# Reading a minibinder's interface with a DUF6924 protein

An asparagine in a loop of the target meets both a strand and a helix of the starting binder. The target is a DUF6924 domain-containing protein from Gordonia polyisoprenivorans, possibly just one domain of it, and its partner is a 92-residue minibinder. All structures and binding changes here come from a computational model judging predicted interfaces, not from measurement.

Target: MRNLDVENEGIPAVVRTDFTANETWHQVKDLITEGAEDDLAALDDDPPELFIFVDDREYNGATTDELRHAVPDGVYQAVVFAADATTFSSPERDIVAVHIRTGQTLRLLPELAFVMSNNLFQGNLGFDEMMEFSTDGIYR

Starting binder: NESFFDNFPESKKRYILFPFSPKDAKVYAEQFKKIADNLGIDVDVDKVLELLESDEDSSSMSFSSGGFDVLVKITKKNGIIKLRVKIEKIEN

Structure prediction before any mutation:
């Protein structure tokens, strides 16, 4: 599995790991993007590029542990997101985050991806604090 | 505890974002206060809580403290409260 094309910026990867339905992947990307756009628009800002969307069959069925280790050595990233088989079957389209430093994982609504990545990158909250705010194992 | 603080963005902007249910309003006001205190920003927590608990669909407050301009936006839709904060470093 090749390394993820991420750099030392607050722009995490969102990796497709299920290839059964292109329309579902498109829906997940829209939910992630619209959530971030809504947050920044509410604060009178235009979004820069906020995510790198990885749609490559090489990552089909990749685990969070494999994705965590696909971040290049020396690259400072807080989190990687995955749209996995649960994402594709769940009505909520919940995605999974893996915390790069610890390997802990947390499921989240896709519209909250920027909330999580920003708070981690800015040092506002820790990953374990966000797990404490989760409902039924999903950060909402 | 290596922190992302060491990588504060060149834009000199910082966002604090909280999605939550209404019954957690005090928790989130205190979390905002905790983060703000770490930056040397003095937040009127009672005012923030007043806005979080009000019946208004949308409310905001802005202030300057500790060398920062702070914008707080609160929206309430379909039983979901969102607290969004932008912190900008004052130049000069």
């Amino acid at each position: 599995m090749r390394n993820l094309d991420v750099e030392n910026e607050g722009i995490p990867a969102v990796v497709r790991t299920d290839f059964t339905a292109n329309e579902t992947w498109h829906q997940v990307k829209d939910l992630i993007t619209e959530g971030a756009e809504d947050d920044l628009a509410a604060l009178d800002d235009d979004p820069p590029e906020l995510f790198i969307f990885v749609d490559d069959r090489e990552y089909n069925g990749a685990t969070t542990d494999e994705l965590r280790h696909a971040v290049p050595d020396g690259v400072y990233q807080a989190v990687v997101f995955a749209a996995d088989a649960t994402t594709f079957s769940s009505p909520e389209r919940d995605i999974v985050a893996v915390h790069i430093r610890t390997g802990q994982t947390l499921r989240l609504l896709p519209e909250l991806a920027f909330v999580m990545s920003n708070n981690l990158f800015q040092g506002n909250l820790g990953f374990d604090e966000m797990m404490e705010f989760s409902t039924d194992g999903i950060y909402r | 505890n290596e922190s992302f603080f060491d990588n504060f963005p060149e834009s000199k902007k910082r966002y604090i974002l909280f999605p939550f249910s209404p019954k957690d309003a005090k928790v989130y006001a205190e979390q905002f206060k905790k983060i703000a205190d770490n930056l040397g920003i003095d937040v009127d927590v009672d005012k923030v809580l007043e806005l979080l608990e009000s019946d208004e669909d949308s409310s905001s407050m802005s202030f300057s403290s500790g060398g920062f301009d702070v914008l707080v936006k609160i929206t309430k839709k379909n039983g979901i409260i969102k607290l969004r904060v932008k912190i900008e470093k004052i130049e000069n």

That asparagine is Asn124. Each step edits the parent sequence, meaning the best binder so far, and edits are carried forward only where stated.

## Strand 1 and the loop before it

Q: Step 1 combines Leu17Thr, Pro19Gln and Lys82Thr. On binder strand 1, Leu17 rests against target Asp39, Phe114, Val115 and Asn118, and Pro19 against Tyr139. Lys82, on strand 4, grazes target Asp39. What happens?

A: Predicted binding is reduced. Thr17 keeps a backbone hydrogen bond to target Asn119 but packs only against Val115, Gln19 makes faint contacts, and Thr82 makes no lasting ones. Threonine may be too small and polar for leucine's patch, though no edit is isolated.

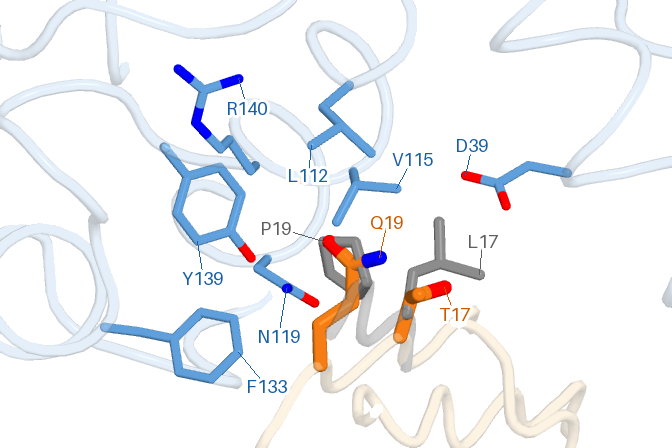
Leu17Thr and Pro19Gln, with old side chains gray, new ones orange, and target residues including Val115, Asn119 and Tyr139 blue. Throughout, dashed lines are the polar contacts of just the one model drawn; the discussion ignores those that don't recur across predictions.

Q: Step 2 is Glu2Asn, at a loop residue that brushes target Arg101. Does it matter?

A: Predicted binding is essentially unchanged. Asn2 finds no steady partner, so the old contact probably contributes little.

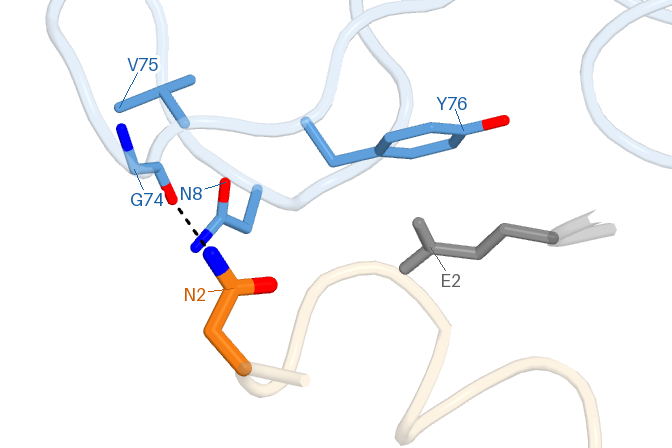
Glu2Asn near target Asn8 and Tyr76, with the old binder overlaid on the new pose.

Q: Step 3 is Phe18Tyr, where strand 1 has no stable target contact. What does a hydroxyl do?

A: The variant outperforms in silico and becomes the parent sequence. Tyr18 hydrogen-bonds to the backbone of target Asn124 and lies against Asn124 and Leu125. The hydroxyl probably anchors the ring, outweighing lost packing with target Phe133 and Tyr139.

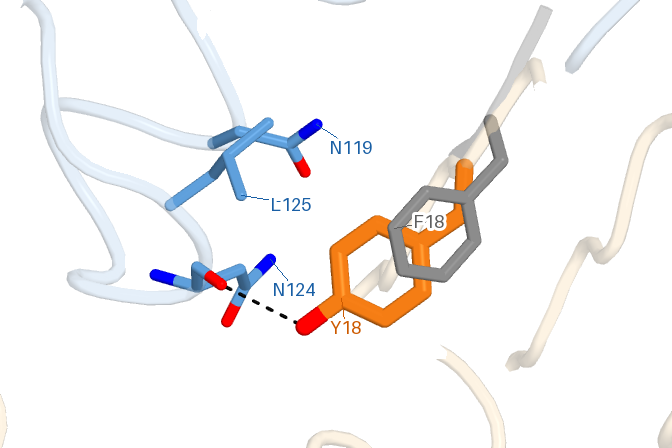
Phe18Tyr beside target Asn119, Asn124 and Leu125.

Q: Step 4, Tyr18Leu, replaces that partner of target Asn124 and Leu125. How does leucine compare?

A: It scores below the parent sequence. Leu18 retains only the Leu125 contact, suggesting that hydrophobic packing cannot replace the hydrogen-bonded ring.

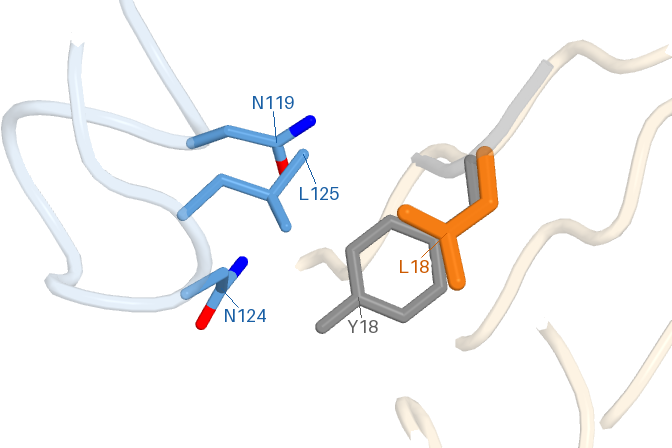
Tyr18Leu beside target Asn119, Asn124 and Leu125.

Q: Step 5 makes Glu2Pro, Ser3Tyr and Phe4Glu in the loop, which here only skims target Tyr76, Arg101 and Phe121. What follows?

A: The designs score about level. Pro2 and Tyr3 graze target Phe121 and Glu4 has no steady contact, consistent with a loosely engaged loop.

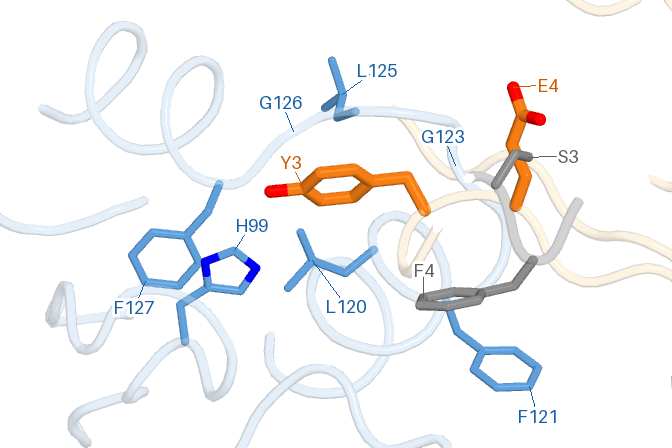
Phe4Glu and Ser3Tyr near target His99, Phe121 and Phe127.

Q: Step 6 joins Phe5Thr, Leu17Tyr and Lys73Phe. Loop residue Phe5 lies on target Phe121 and Gln122, Leu17 occupies its patch, and strand 3's Lys73 touches target Leu43 and hydrogen-bonds to Ala42's backbone. What is the result?

A: Predicted binding is greatly reduced. Thr5 disengages, Tyr17 adds target Leu43, and Phe73 meets Ala42 without the hydrogen bond. Binder Tyr18 also loses target Asn124. The larger residue 17 may displace the strand, but the edits cannot be separated.

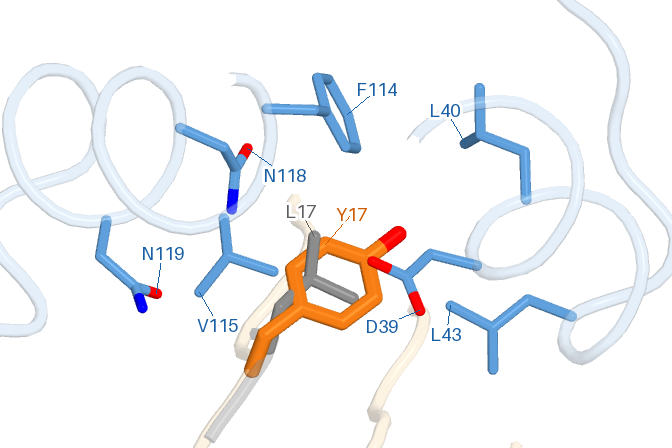
Leu17Tyr among target Asp39, Leu43, Phe114 and Val115.

## The loop and helix 1

Q: Step 7, Glu10Lys, reverses a loop charge with no steady target partner. What changes?

A: The variant scores about the same. Lys10 is equally unengaged, which probably makes its charge unimportant.

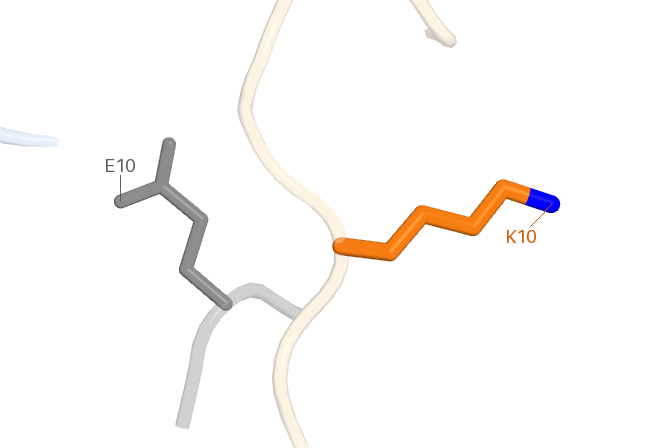
Glu10Lys, with the old binder overlaid on the new pose and no target residue near enough to draw.

Q: Step 8 combines Ser3Tyr and Glu10Lys, at unengaged loop positions, with Gln31Arg, where helix 1 brushes target Asn124. How does it fare?

A: Predicted binding holds steady. Tyr3 packs against target Tyr76 and Arg31 forms a salt bridge with Glu129, while binder Tyr28 loses target Leu125. Gains and losses may cancel.

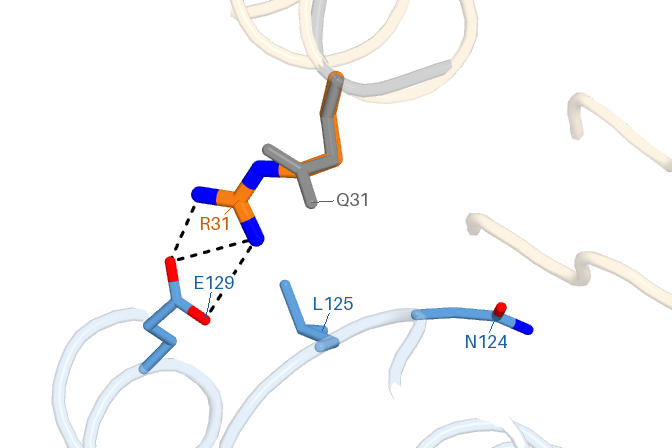
Gln31Arg near target Asn124, Leu125 and Glu129.

Q: Step 9 makes Glu2Asp, Phe5Leu and Tyr18Phe. Glu2 skims target Tyr76 and Arg101, Phe5 covers Phe121 and Gln122, and Tyr18 bonds to Asn124. What is the net effect?

A: The variant underperforms in silico. Asp2 gains a salt bridge with target Arg101 and Leu5 a backbone hydrogen bond with Phe121, but Phe18 merely grazes Val115. Given step 3, the missing hydroxyl is the likely cause.

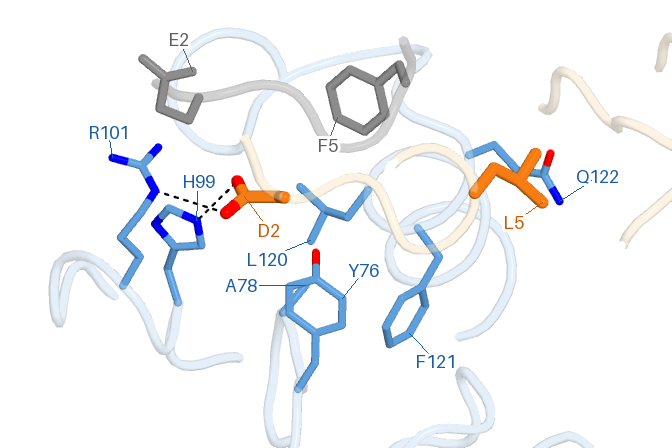
Glu2Asp and Phe5Leu near target Tyr76, Arg101 and Phe121, with the old binder overlaid on the new pose.

## The sheet and its surroundings

Q: Step 10 is Tyr15Phe. This strand 1 tyrosine sits against target Leu40 and Leu43 and hydrogen-bonds to Asp45. Does its hydroxyl matter?

A: Predicted binding is about unchanged. Phe15 loses that bond but keeps the packing and the backbone hydrogen bonds to target Asn118 and Asn124. Ring and backbone apparently suffice.

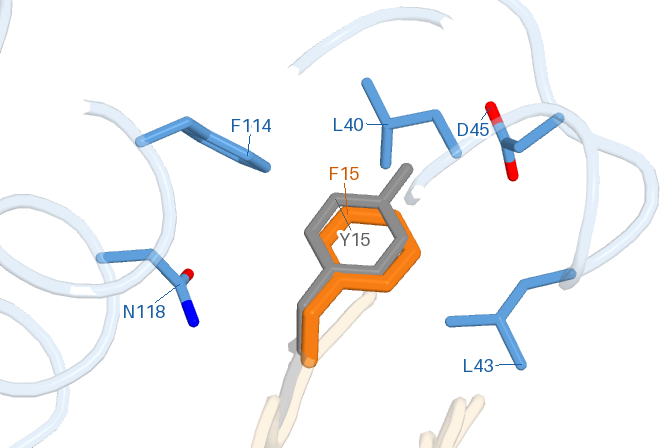
Tyr15Phe among target Leu40, Leu43 and Asp45.

Q: Step 11 combines Leu17Ser, Asp24Val and Leu71Gly. Leu17 covers target Phe114 and Val115, helix 1's Asp24 grazes Phe133, and strand 3's Leu71 meets Leu43. What happens?

A: The variant scores far below the parent sequence. It cannot be placed reliably on the target, so its contacts are unknown. Removing both leucines plausibly strips away hydrophobic packing, and glycine may destabilize the sheet.

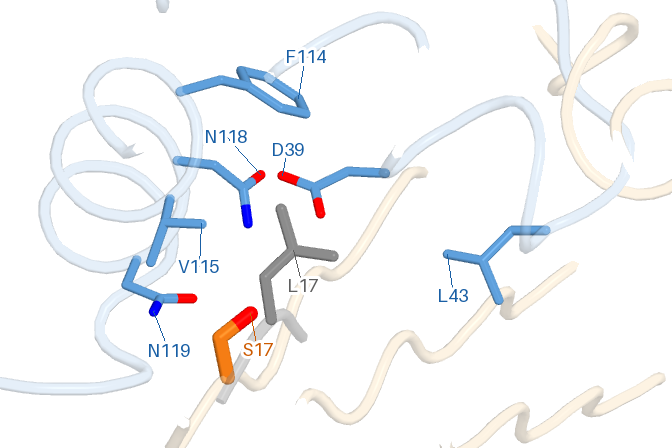
Leu17Ser near target Phe114 and Val115, with the variant overlaid on the earlier pose.

Q: Step 12, Phe5Met, replaces the loop ring lying on target Phe121 and Gln122. How does methionine do?

A: It roughly ties in silico. Met5 holds no lasting contact, so that packing seems dispensable.

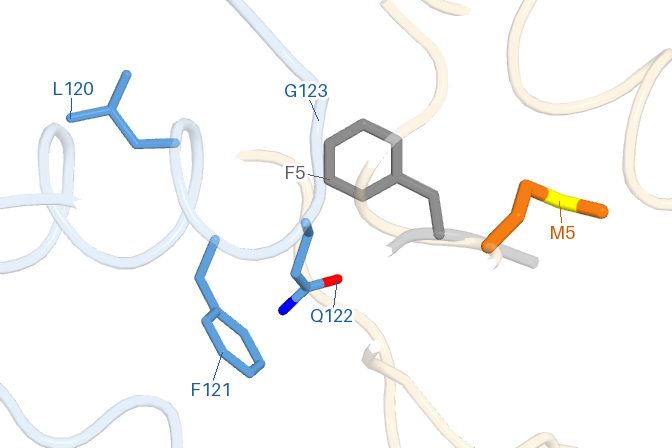
Phe5Met near target Phe121 and Gln122.

Q: Step 13 tries Phe4Glu alone, where the ring skims target Tyr76, Arg101 and Phe121. What results?

A: Predicted binding stays much the same. Glu4 has no stable partner, and there is probably little to lose.

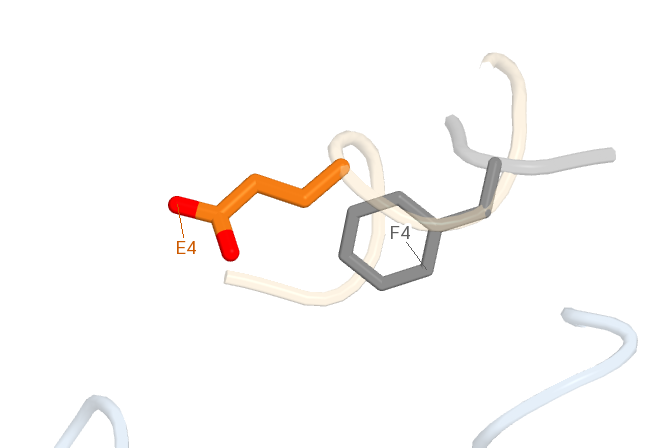
Phe4Glu, with the old binder overlaid on the new pose and no target residue within drawing range.

Q: Step 14 is Pro9Glu, at a loop position without steady target contact. Is there an effect?

A: The variant scores alongside the parent sequence. Glu9 also stays free, and proline's rigidity appears unnecessary.

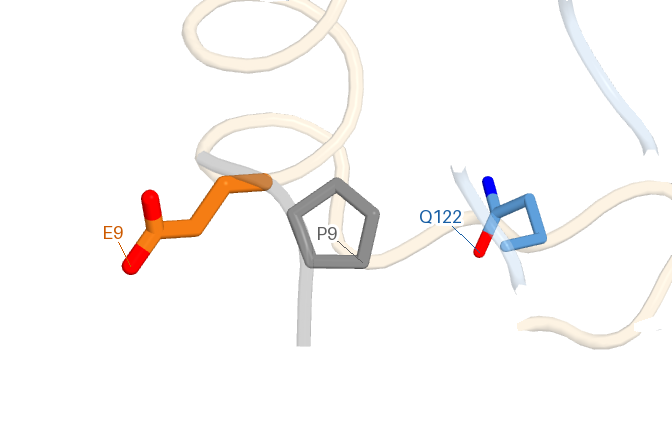
Pro9Glu with target Gln122.

Q: Step 15 makes Lys13Arg, Asp24Met and Val85Leu. Strand 1's Lys13 forms a salt bridge with target Asp45, Asp24 grazes Phe133, and strand 4's Val85 brushes Leu43. How do they fare?

A: Predicted binding is sharply reduced. Arg13 keeps the bridge, Met24 settles on Phe133, and Leu85 still brushes Leu43. These contacts do not explain the drop, though binder Tyr18 losing target Asn124 may contribute.

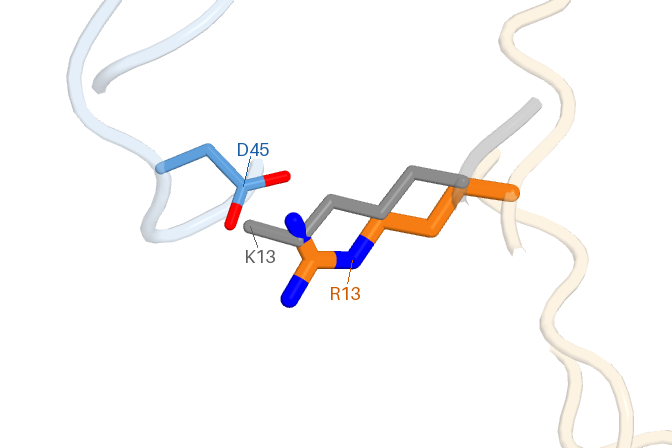
Lys13Arg beside target Asp45.

## Helix 1 and strand 1

Q: Step 16 combines Phe5Gly, Val27Phe and Gln31Arg. Phe5 lies on target Phe121 and Gln122, while in helix 1 Val27 lacks a steady contact and Gln31 brushes target Asn124. What follows?

A: Predicted binding is improved, and all three edits enter the parent sequence. Gly5 disengages, Phe27 packs against target Leu125 and Phe133, and Arg31 bonds to Asn124's backbone and pairs with Glu129. Since steps 8 and 12 score level, the new ring is a plausible contributor, but no variant isolates it.

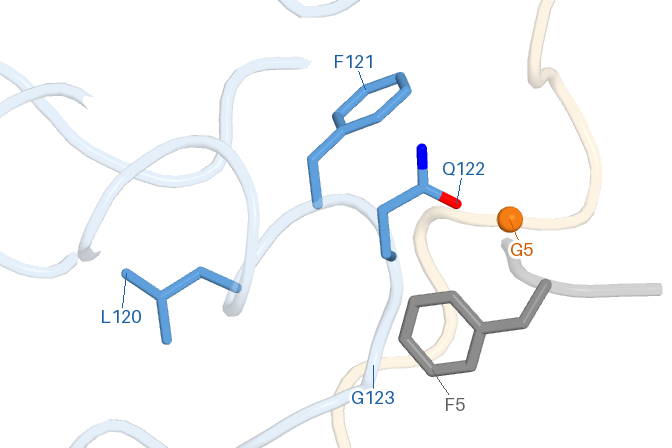
Phe5Gly near target Phe121 and Gln122.

Q: Step 17 makes Asn7Asp, Tyr15Pro and Tyr18Val. Loop residue Asn7 is unengaged, Tyr15 meets target Leu40, Leu43, Asp45, Asn118 and Asn124, and Tyr18 bonds to Asn124. What is the outcome?

A: The variant underperforms badly in silico. Asp7 grazes target Tyr76, Pro15 keeps only Leu40 and Asn118, and Val18 loses steady contact. Proline lacks a backbone NH and valine a hydroxyl, which probably explains the lost bonds to Asn124.

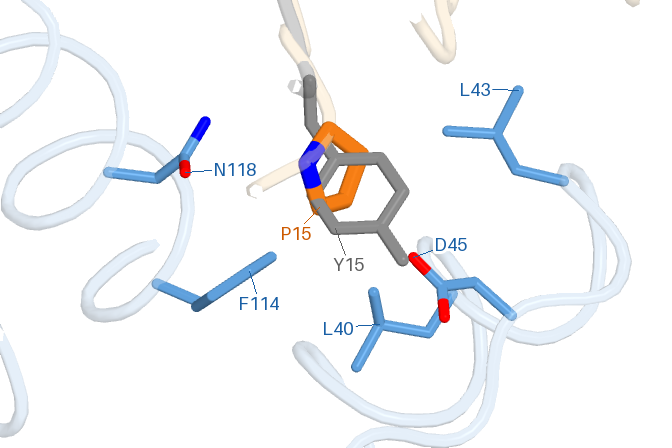
Tyr15Pro among target Leu40, Leu43, Asp45 and Asn118.

Q: Step 18 joins Glu2Tyr, Arg14Tyr and Phe27Gln. Glu2 skims target Gly123, strand 1's Arg14 rests on Gln122, and Phe27 covers Leu125 and Phe133. How does it compare?

A: It scores below the parent sequence. Tyr2 brushes target Arg101 and Tyr14 keeps Gln122, but Gln27 only grazes Phe133. Lost hydrophobic packing at position 27 is a likely, though unisolated, cause.

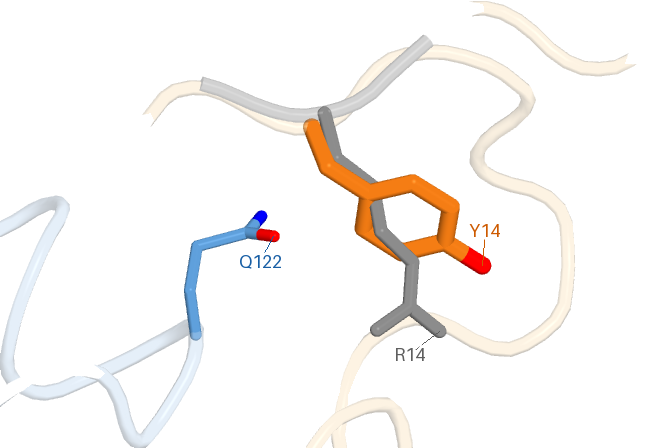
Arg14Tyr beside target Gln122.

Q: Step 19 combines Pro9Ala, Arg14Leu and Tyr28Phe. Pro9 is unengaged, Arg14 meets target Gln122, and helix 1's Tyr28 lies against Leu125 and Phe133. What happens?

A: Predicted binding is effectively unchanged. Phe28 keeps both partners, suggesting the hydroxyl is unnecessary. Ala9 stays free, and Leu14 skims target Gln122 and Asn124.

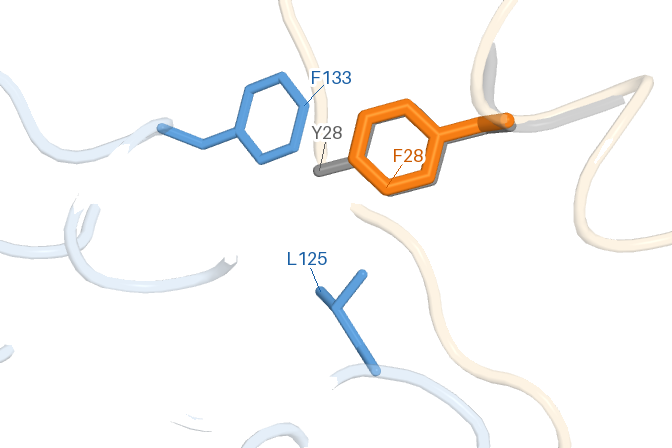
Tyr28Phe beside target Leu125 and Phe133.

## The whole interface

The best design comes from step 16, carries Phe5Gly, Phe18Tyr, Val27Phe and Gln31Arg, and scores far above the start with a confidently predicted interface.

Final binder: NESFGDNFPESKKRYILYPFSPKDAKFYAERFKKIADNLGIDVDVDKVLELLESDEDSSSMSFSSGGFDVLVKITKKNGIIKLRVKIEKIEN

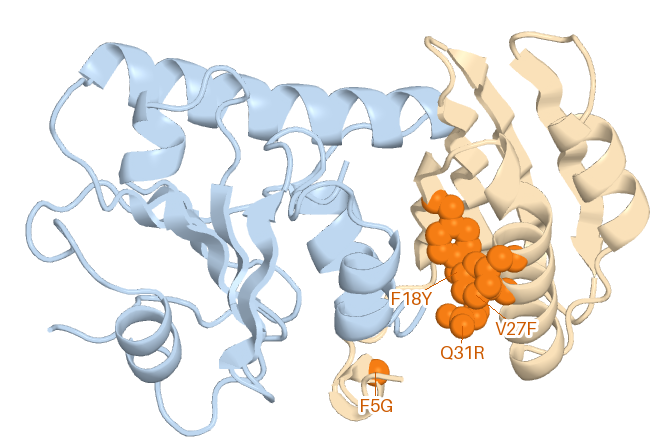
The final complex, with the target pale blue, the binder pale orange, and side chains that differ from the start as orange spheres.

The predictions favor a binder whose strand 1 makes backbone hydrogen bonds to target Asn118, Asn119 and Asn124. On that strand they favor tyrosine or phenylalanine at 15, leucine at 17 and, most clearly, tyrosine at 18 to reach Asn124's backbone.

On helix 1, they favor aromatic rings at 27 and 28 against target Leu125 and Phe133, with arginine at 31 near Glu129. This evidence, like that for position 17, comes from combined edits. The best design also retains binder Lys13, Arg84 and Lys86 opposite target Asp39 and Asp45, and binder Leu71 and Lys73 against target Leu43.

The binder's opening loop tolerates many edits. The predictions argue against removing the hydroxyl at 18 and, less directly, against proline at 15, small polar residues or tyrosine at 17, glutamine at 27 and glycine at 71.